The target, flagellar protein FlgN from an unclassified Helicobacter (possibly one domain of it): MLIKFLSDAISNLEELIKISNLDMQDIKEANHDAIFQRLESKNNAILMFDRNKDLARDAMLKLSKENPNKSIEEILNPEALMLIDKMRDGLKTLREINKNYAKSVVAVYEFYNSLLENIIPSQRDGYSNKLYSKVDLLRIEA

The starting binder, a 113-residue nanobody: QVQLQESGGGLVQPGGSLRLSCAASGTTVSTSLLGWYRQAPGKERELVASISSSGSTTYAESVEGRFTISRDNVKNTLYLQMNSLKPEDTAMYYCRDFFEDSWGQGTQVTVSS

Modelled complex:
């Protein structure tokens, strides 16, 4: 059921955008615990989005096999095309949020490295690894 | 930002082989509905091959049995192995991420004696 899979994927994407906006706000305000508390929900939204997108892809590939020499745009009904456009807009929004979030994370990382260099320059490897681990955990793919 | 970069095109004799590559960056969410399209002069772009996240493949009838699509998720790269090339395969070949509506710049394949 292509329409169901597309609709479900959009719902997952909207949840992911919501969480990502909250993370963006919290990184600016240094509310790191709130970001970590949402990590499981964020990862679940990513997994569900990927799953529903995979199901939609399989349905579209089946339609394409059944209609050789036609583009997928020619095969899909108008409702499916509208949902695909909505998904594309959401992905563009998420990509911009992720870009700005990554900039904020780098700025926080550089601040902590500067602080560590002033306080414990010879012992910072442990702190640096901790900070790198936080940066990796806070990243999201578009 | 999603970016797709094709390579591997060129001039080849009929019956020859080429391997196209499409390096993707800026997304892993959308890599699983990647496809190859081609556009011959004076014709519309047509789907050549596509691959789903589960590995399910679709080929245009004109290339089935001769072309093989594959991908390397670690390198984030899509491939098209083209064997037994014919003059009719002459076209600009494009990589596309359907959900992102993203296209590469294209790579020219020319099959002539």
């Amino acid at each position: 059921m292509l329409i169901k899979f597309l609709s479900d994927a959009i719902s997952n994407l909207e949840e992911l955008i919501k969480i990502s906006n909250l993370d963006m706000q919290d990184i600016k305000e240094a509310n790191h615990d709130a970001i970590f508390q949402r990590l499981e929900s964020k990862n679940n939204a990513i997994l569900m989005f990927d799953r529903n997108k995979d199901l939609a892809r399989d349905a579209m590939l089946k339609l394409s096999k059944e209609n050789p020499n036609k583009s997928i745009e020619e095969i899909l009904n108008p409702e499916a095309l509208m949902l695909i456009d909505k998904m594309r807009d959401g992905l563009k929004t998420l990509r911009e949020i992720n870009k700005n979030y990554a900039k904020s994370v780098v700025a926080v990382y550089e601040f902590y490295n500067s602080l560590l260099e002033n306080i414990i320059p010879s012992q910072r490897d442990g702190y640096s690894n901790k900070l790198y681990s936080k940066v990796d955990l806070l990243r999201i793919e578009a | 930002q999603v970016q797709l970069q094709e390579s591997g095109g060129g001039l080849v004799q009929p019956g020859g082989s080429l391997r196209l590559s499409c390096a993707a960056s800026g997304t892993t969410v959308s890599t699983s509905l990647l496809g190859w399209y081609r556009q011959a002069p004076g014709k519309e772009r047509e789907l050549v091959a596509s691959i789903s996240s589960s590995g399910s493949t679709t080929y245009a009838e004109s290339v089935e049995g001769r072309f093989t699509i594959s991908r390397d998720n670690v390198k984030n790269t899509l491939y098209l192995q083209m064997n037994s090339l014919k003059p009719e395969d002459t076209a600009m070949y494009y990589c596309r991420d359907f959900f992102e509506d993203s296209w590469g710049q294209g790579t020219q394949v020319t099959v002539s004696s």

The site was mostly helical. Hydrophobic target residues (Leu6, Met60, Leu61, Ile72, Ile84, Met87 and Leu91) lay among charged ones, including Lys53, Asp54, Arg57, Glu73, Arg88 and Arg95, with a short loop at Asn69 to Ser71. The nanobody approached with all three of its binding loops, CDR1, CDR2 and CDR3. All structures and binding effects here were computed, and none was measured.

Residues are numbered sequentially along each chain, without an antibody numbering scheme. Every change is in the binder, and each variant was built from and compared with the reference, the leading design at that point.

The first variant was p.Ser52Ile, in CDR2, where the serine made a hydrogen bond to the target's Asp58. Predicted affinity came out lower, and the model could not place the binder with confidence. Isoleucine has no hydroxyl to offer a carboxylate and is also bulkier, so either difference may have mattered.

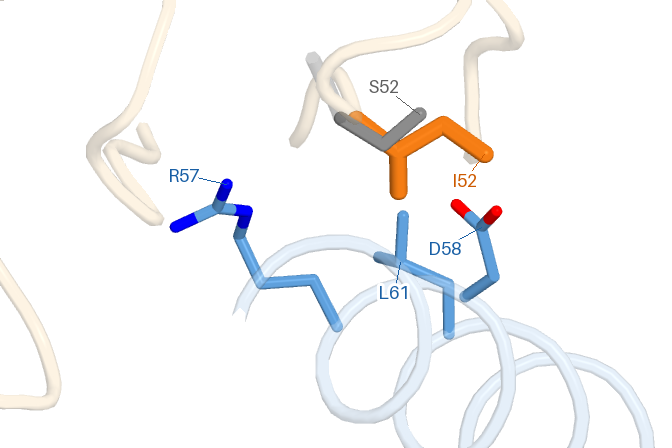
The change p.Ser52Ile, laid onto the reference pose near Arg57, Asp58 and Leu61, with the old side chain in gray, the new one in orange and target residues in blue. Each close-up shows one of several predicted models, with close polar atoms joined by dashes; the text goes by what most predictions agree on, which may be fewer bonds.

The variant p.Ser30Glu/p.Phe98Trp changed CDR1 and CDR3 together. Ser30 had no lasting contact, while Phe98 rested against the target's Met60, Ile72, Glu73 and Ile84 and made a backbone hydrogen bond to Arg88. The pair left the binder less sticky in the prediction, with no reliable pose. Tryptophan may have been too large for the space, but its effect could not be separated from that of the added charge.

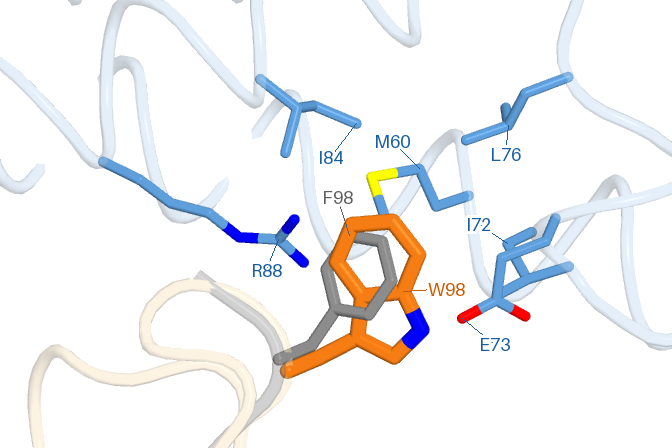
The change p.Phe98Trp, with target residues Met60, Ile72, Glu73, Ile84 and Arg88.

In p.Ser30Lys/p.Phe99Arg, the same serine changed along with CDR3's Phe99, which lay against the target's Lys53, Arg57, Met60 and Met87 and bonded to Arg88 through the backbone. This binder was predicted to underperform the reference, and its position was uncertain. An arginine among hydrophobic and positive side chains was a plausible cause, though the new lysine may have contributed.

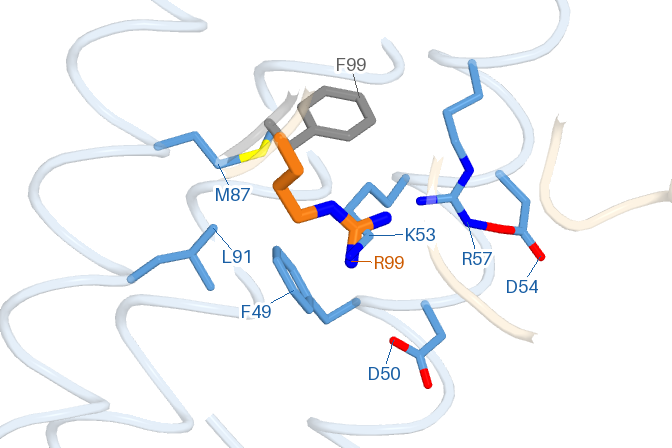
The change p.Phe99Arg, laid onto the reference pose near Lys53, Arg57, Met87 and Leu91.

With p.Ser52Thr, the serine bonded to the target's Asp58 gained a methyl group and kept a hydroxyl. Computed affinity was lower, and no dependable pose emerged. Threonine and isoleucine both branch close to the backbone, so their shared result suggested a lack of room here, whether or not a hydroxyl was present.

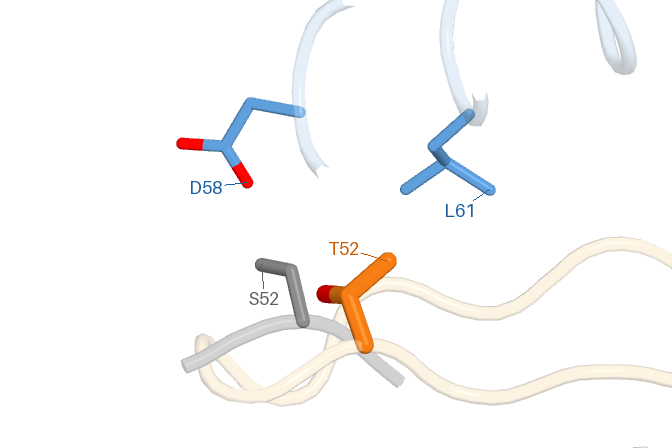
The change p.Ser52Thr, with target residues Asp58 and Leu61.

The change p.Val29Glu replaced a CDR1 valine that only grazed the target's Arg57. It made the binder less sticky in the model, which found no convincing placement. So faint a contact did not explain the loss. The valine may have helped to hold its own loop in shape.

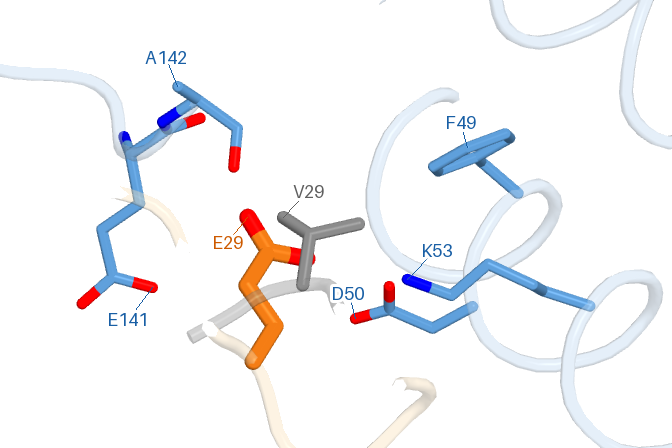
The change p.Val29Glu, laid onto the reference pose near Phe49, Asp50 and Lys53.

The variant p.Leu33Phe/p.Phe99Trp enlarged two hydrophobic side chains. Leu33, in CDR1, leaned on the target's Arg57 and Leu61, and Phe99 on Lys53, Arg57, Met60 and Met87. The binder was predicted to outperform the reference by a wide margin, and it became the new reference.

The pose shifted. Phe33 kept the leucine's partners and added Met60, while Trp99 touched Leu6, Lys53, Met60, Ile84, Met87 and Leu91. Elsewhere, the binder's Thr58 met Leu61, and its Glu100 stopped resting against Leu91. The larger rings probably covered the hydrophobic surface more completely, although this variant could not divide the credit between them.

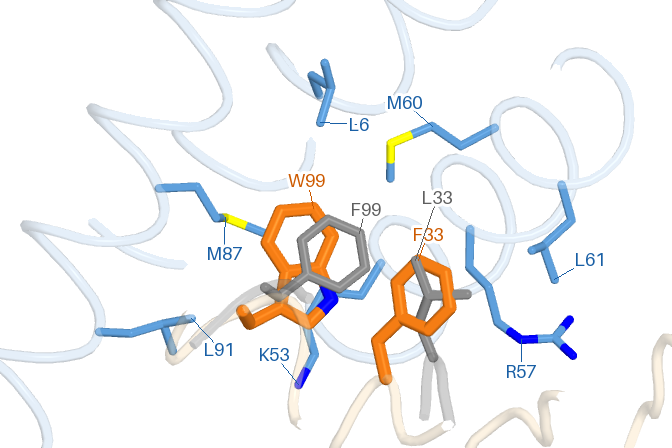
The changes p.Leu33Phe/p.Phe99Trp, with target residues Leu6, Lys53, Arg57, Met60, Leu61, Met87 and Leu91.

Next, p.Glu100Lys reversed the charge of a CDR3 residue that formed a salt bridge with the target's Arg95. Predicted affinity fell sharply, and the pose could no longer be trusted. The likely reason was that an attraction to Arg95 had become a repulsion.

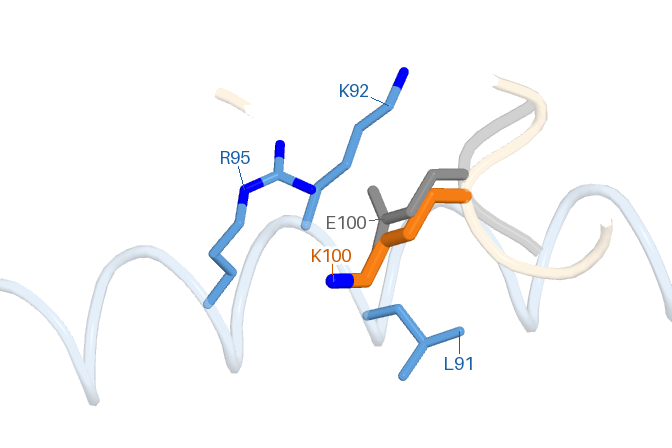
The change p.Glu100Lys, laid onto the reference pose near Leu91, Lys92 and Arg95.

The variant p.Thr31Ser/p.Ser32Asn altered neighbors in CDR1. Thr31 made a backbone hydrogen bond to the target's Lys53, and Ser32 had no consistent partner. Together the changes made the binder stickier in the prediction, and both were carried forward. Ser31 held no stable contact and Asn32 only brushed Lys53, so the contacts at this stage did not account for the gain.

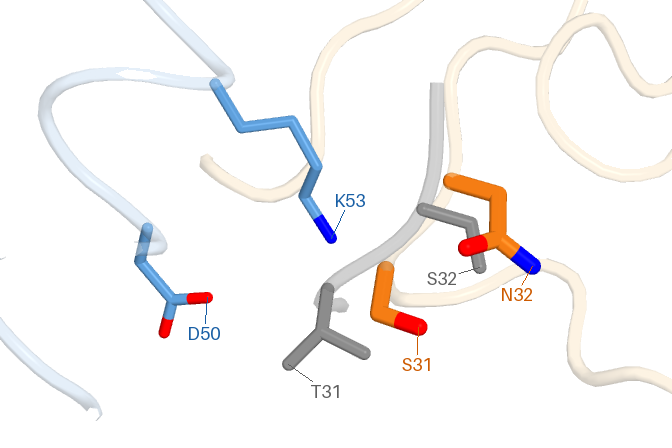
The changes p.Thr31Ser/p.Ser32Asn, with target residues Asp50 and Lys53.

The change p.Asp101Gly removed a CDR3 side chain that lay against the target's Arg88 and formed a salt bridge with it. The binder outperformed the reference in the model and took its place. Gly101 hardly touched Arg88, but the binder's Phe33 now reached the target's Ile72. Glycine may have let the loop settle so that the rings fitted better, outweighing the lost salt bridge.

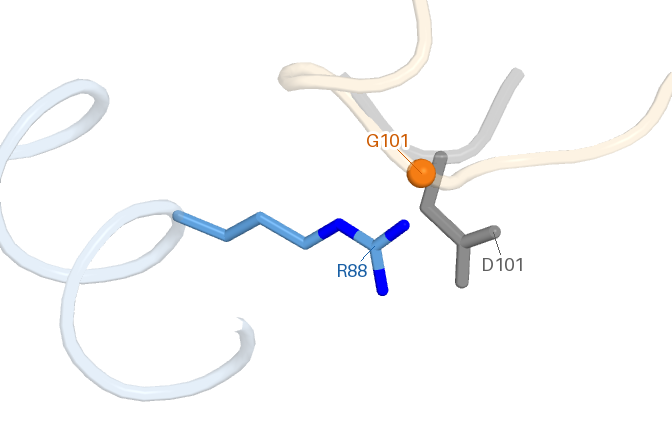
The change p.Asp101Gly, with target residue Arg88.

In p.Thr58Ile/p.Gly101Asn, both original residues made only light contact, CDR2's Thr58 with the target's Leu61 and Lys65, and Gly101 with Arg88. Computed affinity was much lower. Ile58 sat against Leu61 and Asn101 against Arg88, and the binder's Ser50 and Ser52 gained contacts around Arg57, but Phe33 lost Ile72. That contact had also been absent with aspartate at 101, hinting that a side chain there hindered the fit. The isoleucine could equally have been responsible.

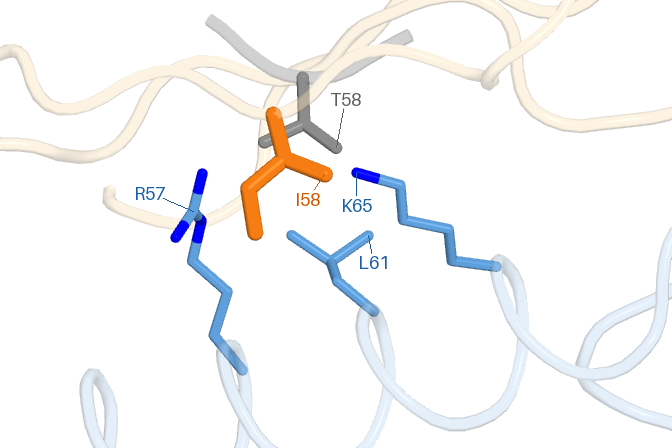
The change p.Thr58Ile, with target residues Arg57, Leu61 and Lys65.

The single change p.Trp99Phe restored the starting residue where tryptophan spanned the target's Leu6, Lys53, Met60, Ile84, Met87 and Leu91. It left the binder far less sticky in the prediction, without a credible pose. This isolated the value of tryptophan in the current design, probably because its double ring covered a patch that phenylalanine could only partly fill.

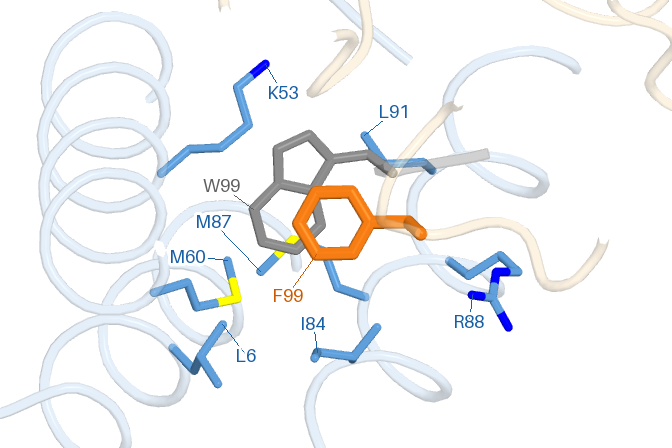
The change p.Trp99Phe, with target residues Leu6, Lys53, Met60, Ile84, Met87 and Leu91.

The variant p.Asn32Ser/p.Trp99Phe combined that swap with one in CDR1. In the current reference, Asn32 lay against the target's Lys53 and hydrogen-bonded to its backbone, bonded to Asp54, and made a backbone bond to Arg57. The binder was predicted to fall far short of the reference and could not be placed reliably. Phenylalanine at 99 had done as much alone, so little could be learned about Asn32.

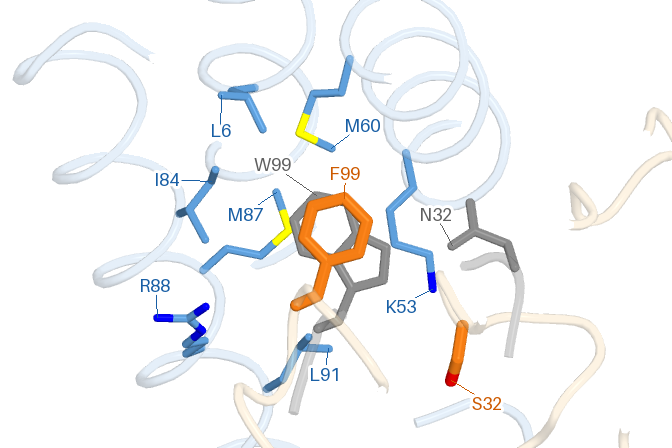
The changes p.Asn32Ser/p.Trp99Phe, with target residues Leu6, Lys53, Met60, Ile84, Met87 and Leu91.

With p.Asn32Ser/p.Trp99Leu, the same hydrogen-bonding asparagine changed while the tryptophan on the hydrophobic patch gave way to an aliphatic side chain. Modelled affinity was far lower, and the pose was again unresolved. This fitted a need for a broad ring at 99, though losing the asparagine may have added to the cost.

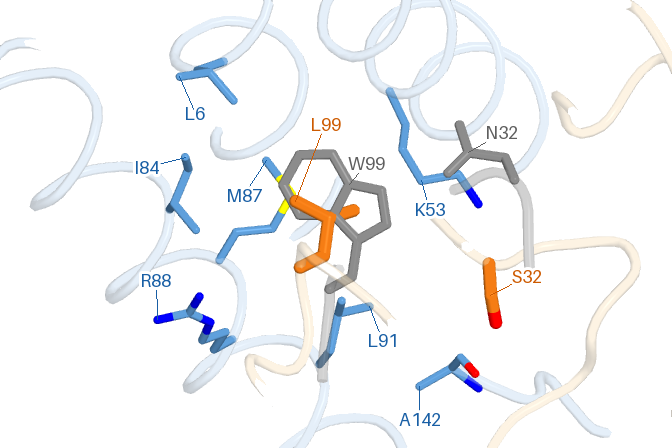
The changes p.Asn32Ser/p.Trp99Leu, with target residues Leu6, Lys53, Ile84, Met87 and Leu91.

The variant p.Phe33Gln/p.Arg96Tyr replaced the ring that touched the target's Arg57, Met60, Leu61 and Ile72. It also replaced a CDR3 arginine that formed a salt bridge with Glu73 while sitting near the like-charged Arg88. The pair made the binder much less sticky in the model.

Gln33 kept only Arg57, and Tyr96 skimmed Glu73 and Arg88. The pose moved, and the binder's Asn32 lost its hold on Lys53 and Asp54, while Ser31 and Ser50 picked up hydrogen bonds to Lys53 and Arg57 respectively. Lost hydrophobic contact at 33 was a likely cause, but neither change was tested alone.

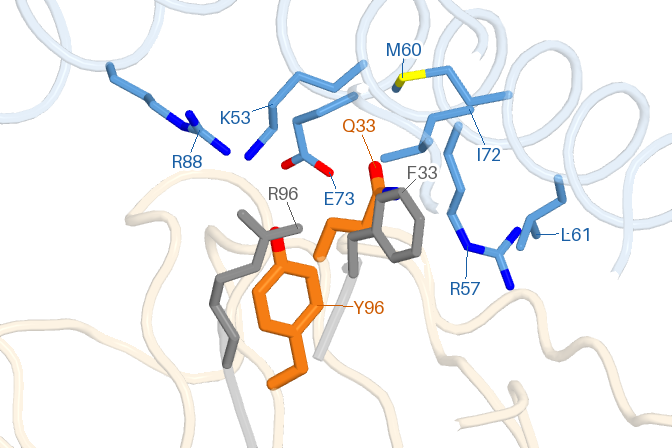
The changes p.Phe33Gln/p.Arg96Tyr, with target residues Lys53, Arg57, Met60, Leu61, Ile72, Glu73 and Arg88.

The change p.Phe98Tyr added a hydroxyl to the ring nestled against the target's Met60, Ile72 and Ile84. The binder was predicted to underperform the reference badly. Tyr98 kept those contacts and the backbone bond to Arg88, and even gained a hydrogen bond to Glu73, so the contacts did not explain the result. Crowding, or the cost of taking a hydroxyl out of water, may have exceeded the worth of the new bond.

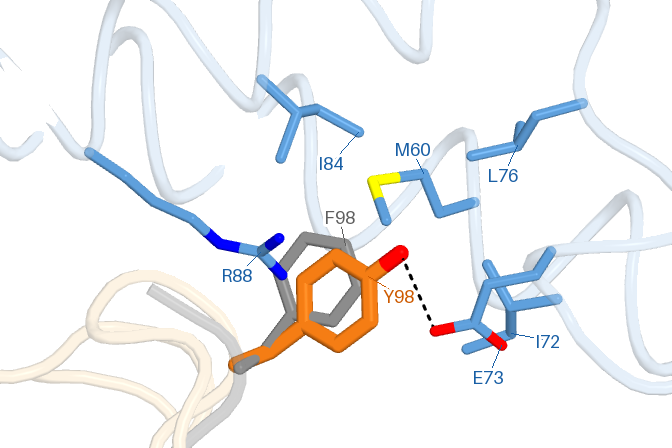
The change p.Phe98Tyr, with target residues Met60, Ile72, Glu73, Ile84 and Arg88.

In p.Thr58Asn/p.Trp99Phe, the threonine at the edge of the target's Leu61 and Lys65 changed along with the tryptophan covering the patch around Met87. Predicted affinity was much lower, with no settled pose. The smaller ring was probably enough to cause this, leaving the effect of Asn58 unknown.

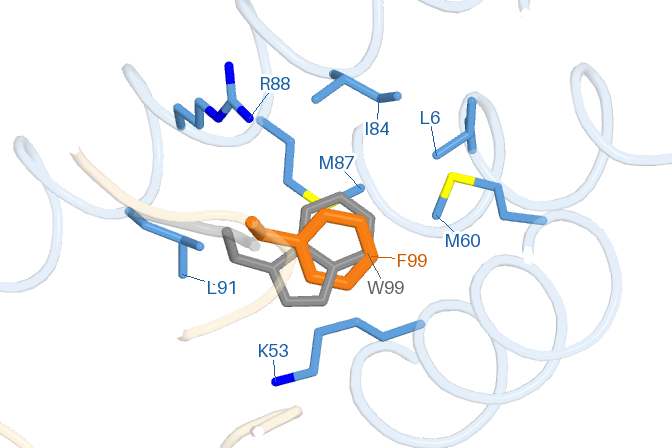
The change p.Trp99Phe, with target residues Leu6, Lys53, Met60, Ile84, Met87 and Leu91.

The variant p.Phe33Tyr/p.Trp99Phe altered two rings that both touched the target's Met60, the first also reaching Arg57, Leu61 and Ile72. It left the binder far less sticky in the computation, and its placement was doubtful. Tyrosine did not make up for the missing tryptophan, but whether it did harm of its own remained open.

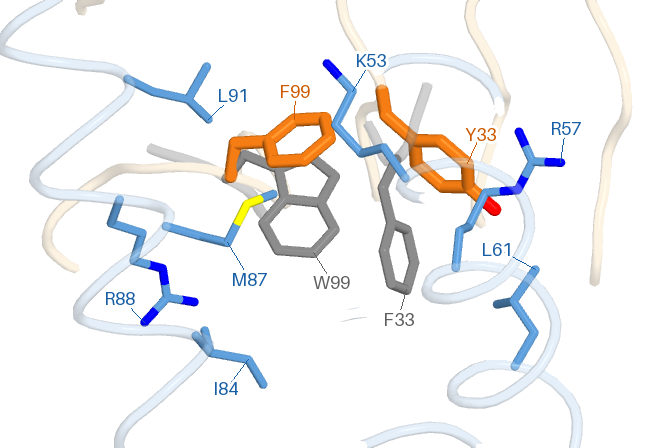
The changes p.Phe33Tyr/p.Trp99Phe, laid onto the reference pose near Lys53, Arg57, Leu61, Ile84, Met87 and Leu91.

The change p.Arg96Asn removed the positive charge that paired with the target's Glu73 and lay close to Arg88. The binder was predicted to perform about like the reference, which was retained. Asn96 made no persistent contact. Losing an attraction and a repulsion together may have roughly cancelled out.

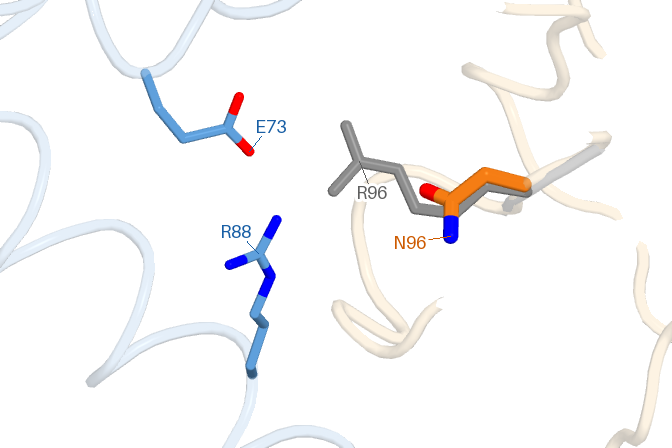
The change p.Arg96Asn, with target residues Glu73 and Arg88.

The best design overall carried p.Thr31Ser/p.Ser32Asn/p.Leu33Phe/p.Phe99Trp/p.Asp101Gly. It was predicted to bind far better than the starting nanobody, with a confidently modelled interface.

Its sequence: QVQLQESGGGLVQPGGSLRLSCAASGTTVSSNFLGWYRQAPGKERELVASISSSGSTTYAESVEGRFTISRDNVKNTLYLQMNSLKPEDTAMYYCRDFWEGSWGQGTQVTVSS

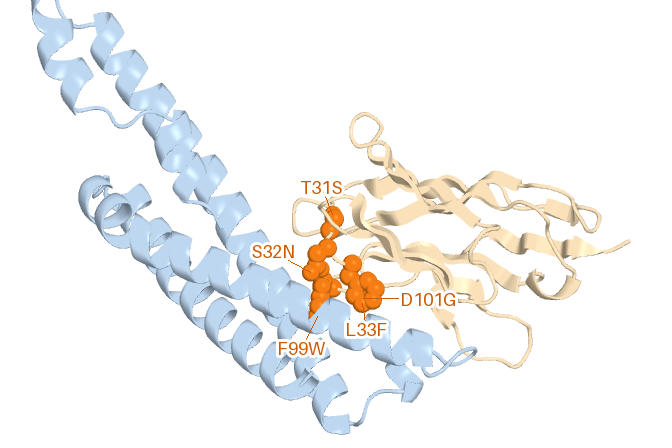
The final complex, with the target in pale blue, the binder in pale orange and the side chains that differ from the start as orange spheres.

The predictions favored a binder with three aromatic side chains gathered around the target's Met60. Tryptophan at 99 had the clearest support, reaching across Leu6, Ile84, Met87 and Leu91. Phenylalanine at 98, against Ile72 and Ile84, was strongly preferred to tyrosine. Phenylalanine at 33 covered Arg57, Leu61 and Ile72, though it was never changed alone.

Around that core, the predictions favored glycine at binder position 101 and the pairing of Ser31 with Asn32, whose hydrogen bonds reached the target's Lys53, Asp54 and Arg57. They supported keeping Glu100, which had paired with Arg95 earlier on, along with Ser52 and Val29. Arg96 appeared replaceable by asparagine. The binder's framework residues Glu44, Arg45 and Glu46 also met the target's Glu74, Ser71 and Asn69 respectively, but were not varied.

The changes to avoid, according to these predictions, were a smaller side chain at 99, a hydroxyl on the ring at 98, a positive charge at 100, a branched residue at 52 and glutamate at 29. On this surface, a close hydrophobic fit appeared to count for more than an extra hydrogen bond or salt bridge.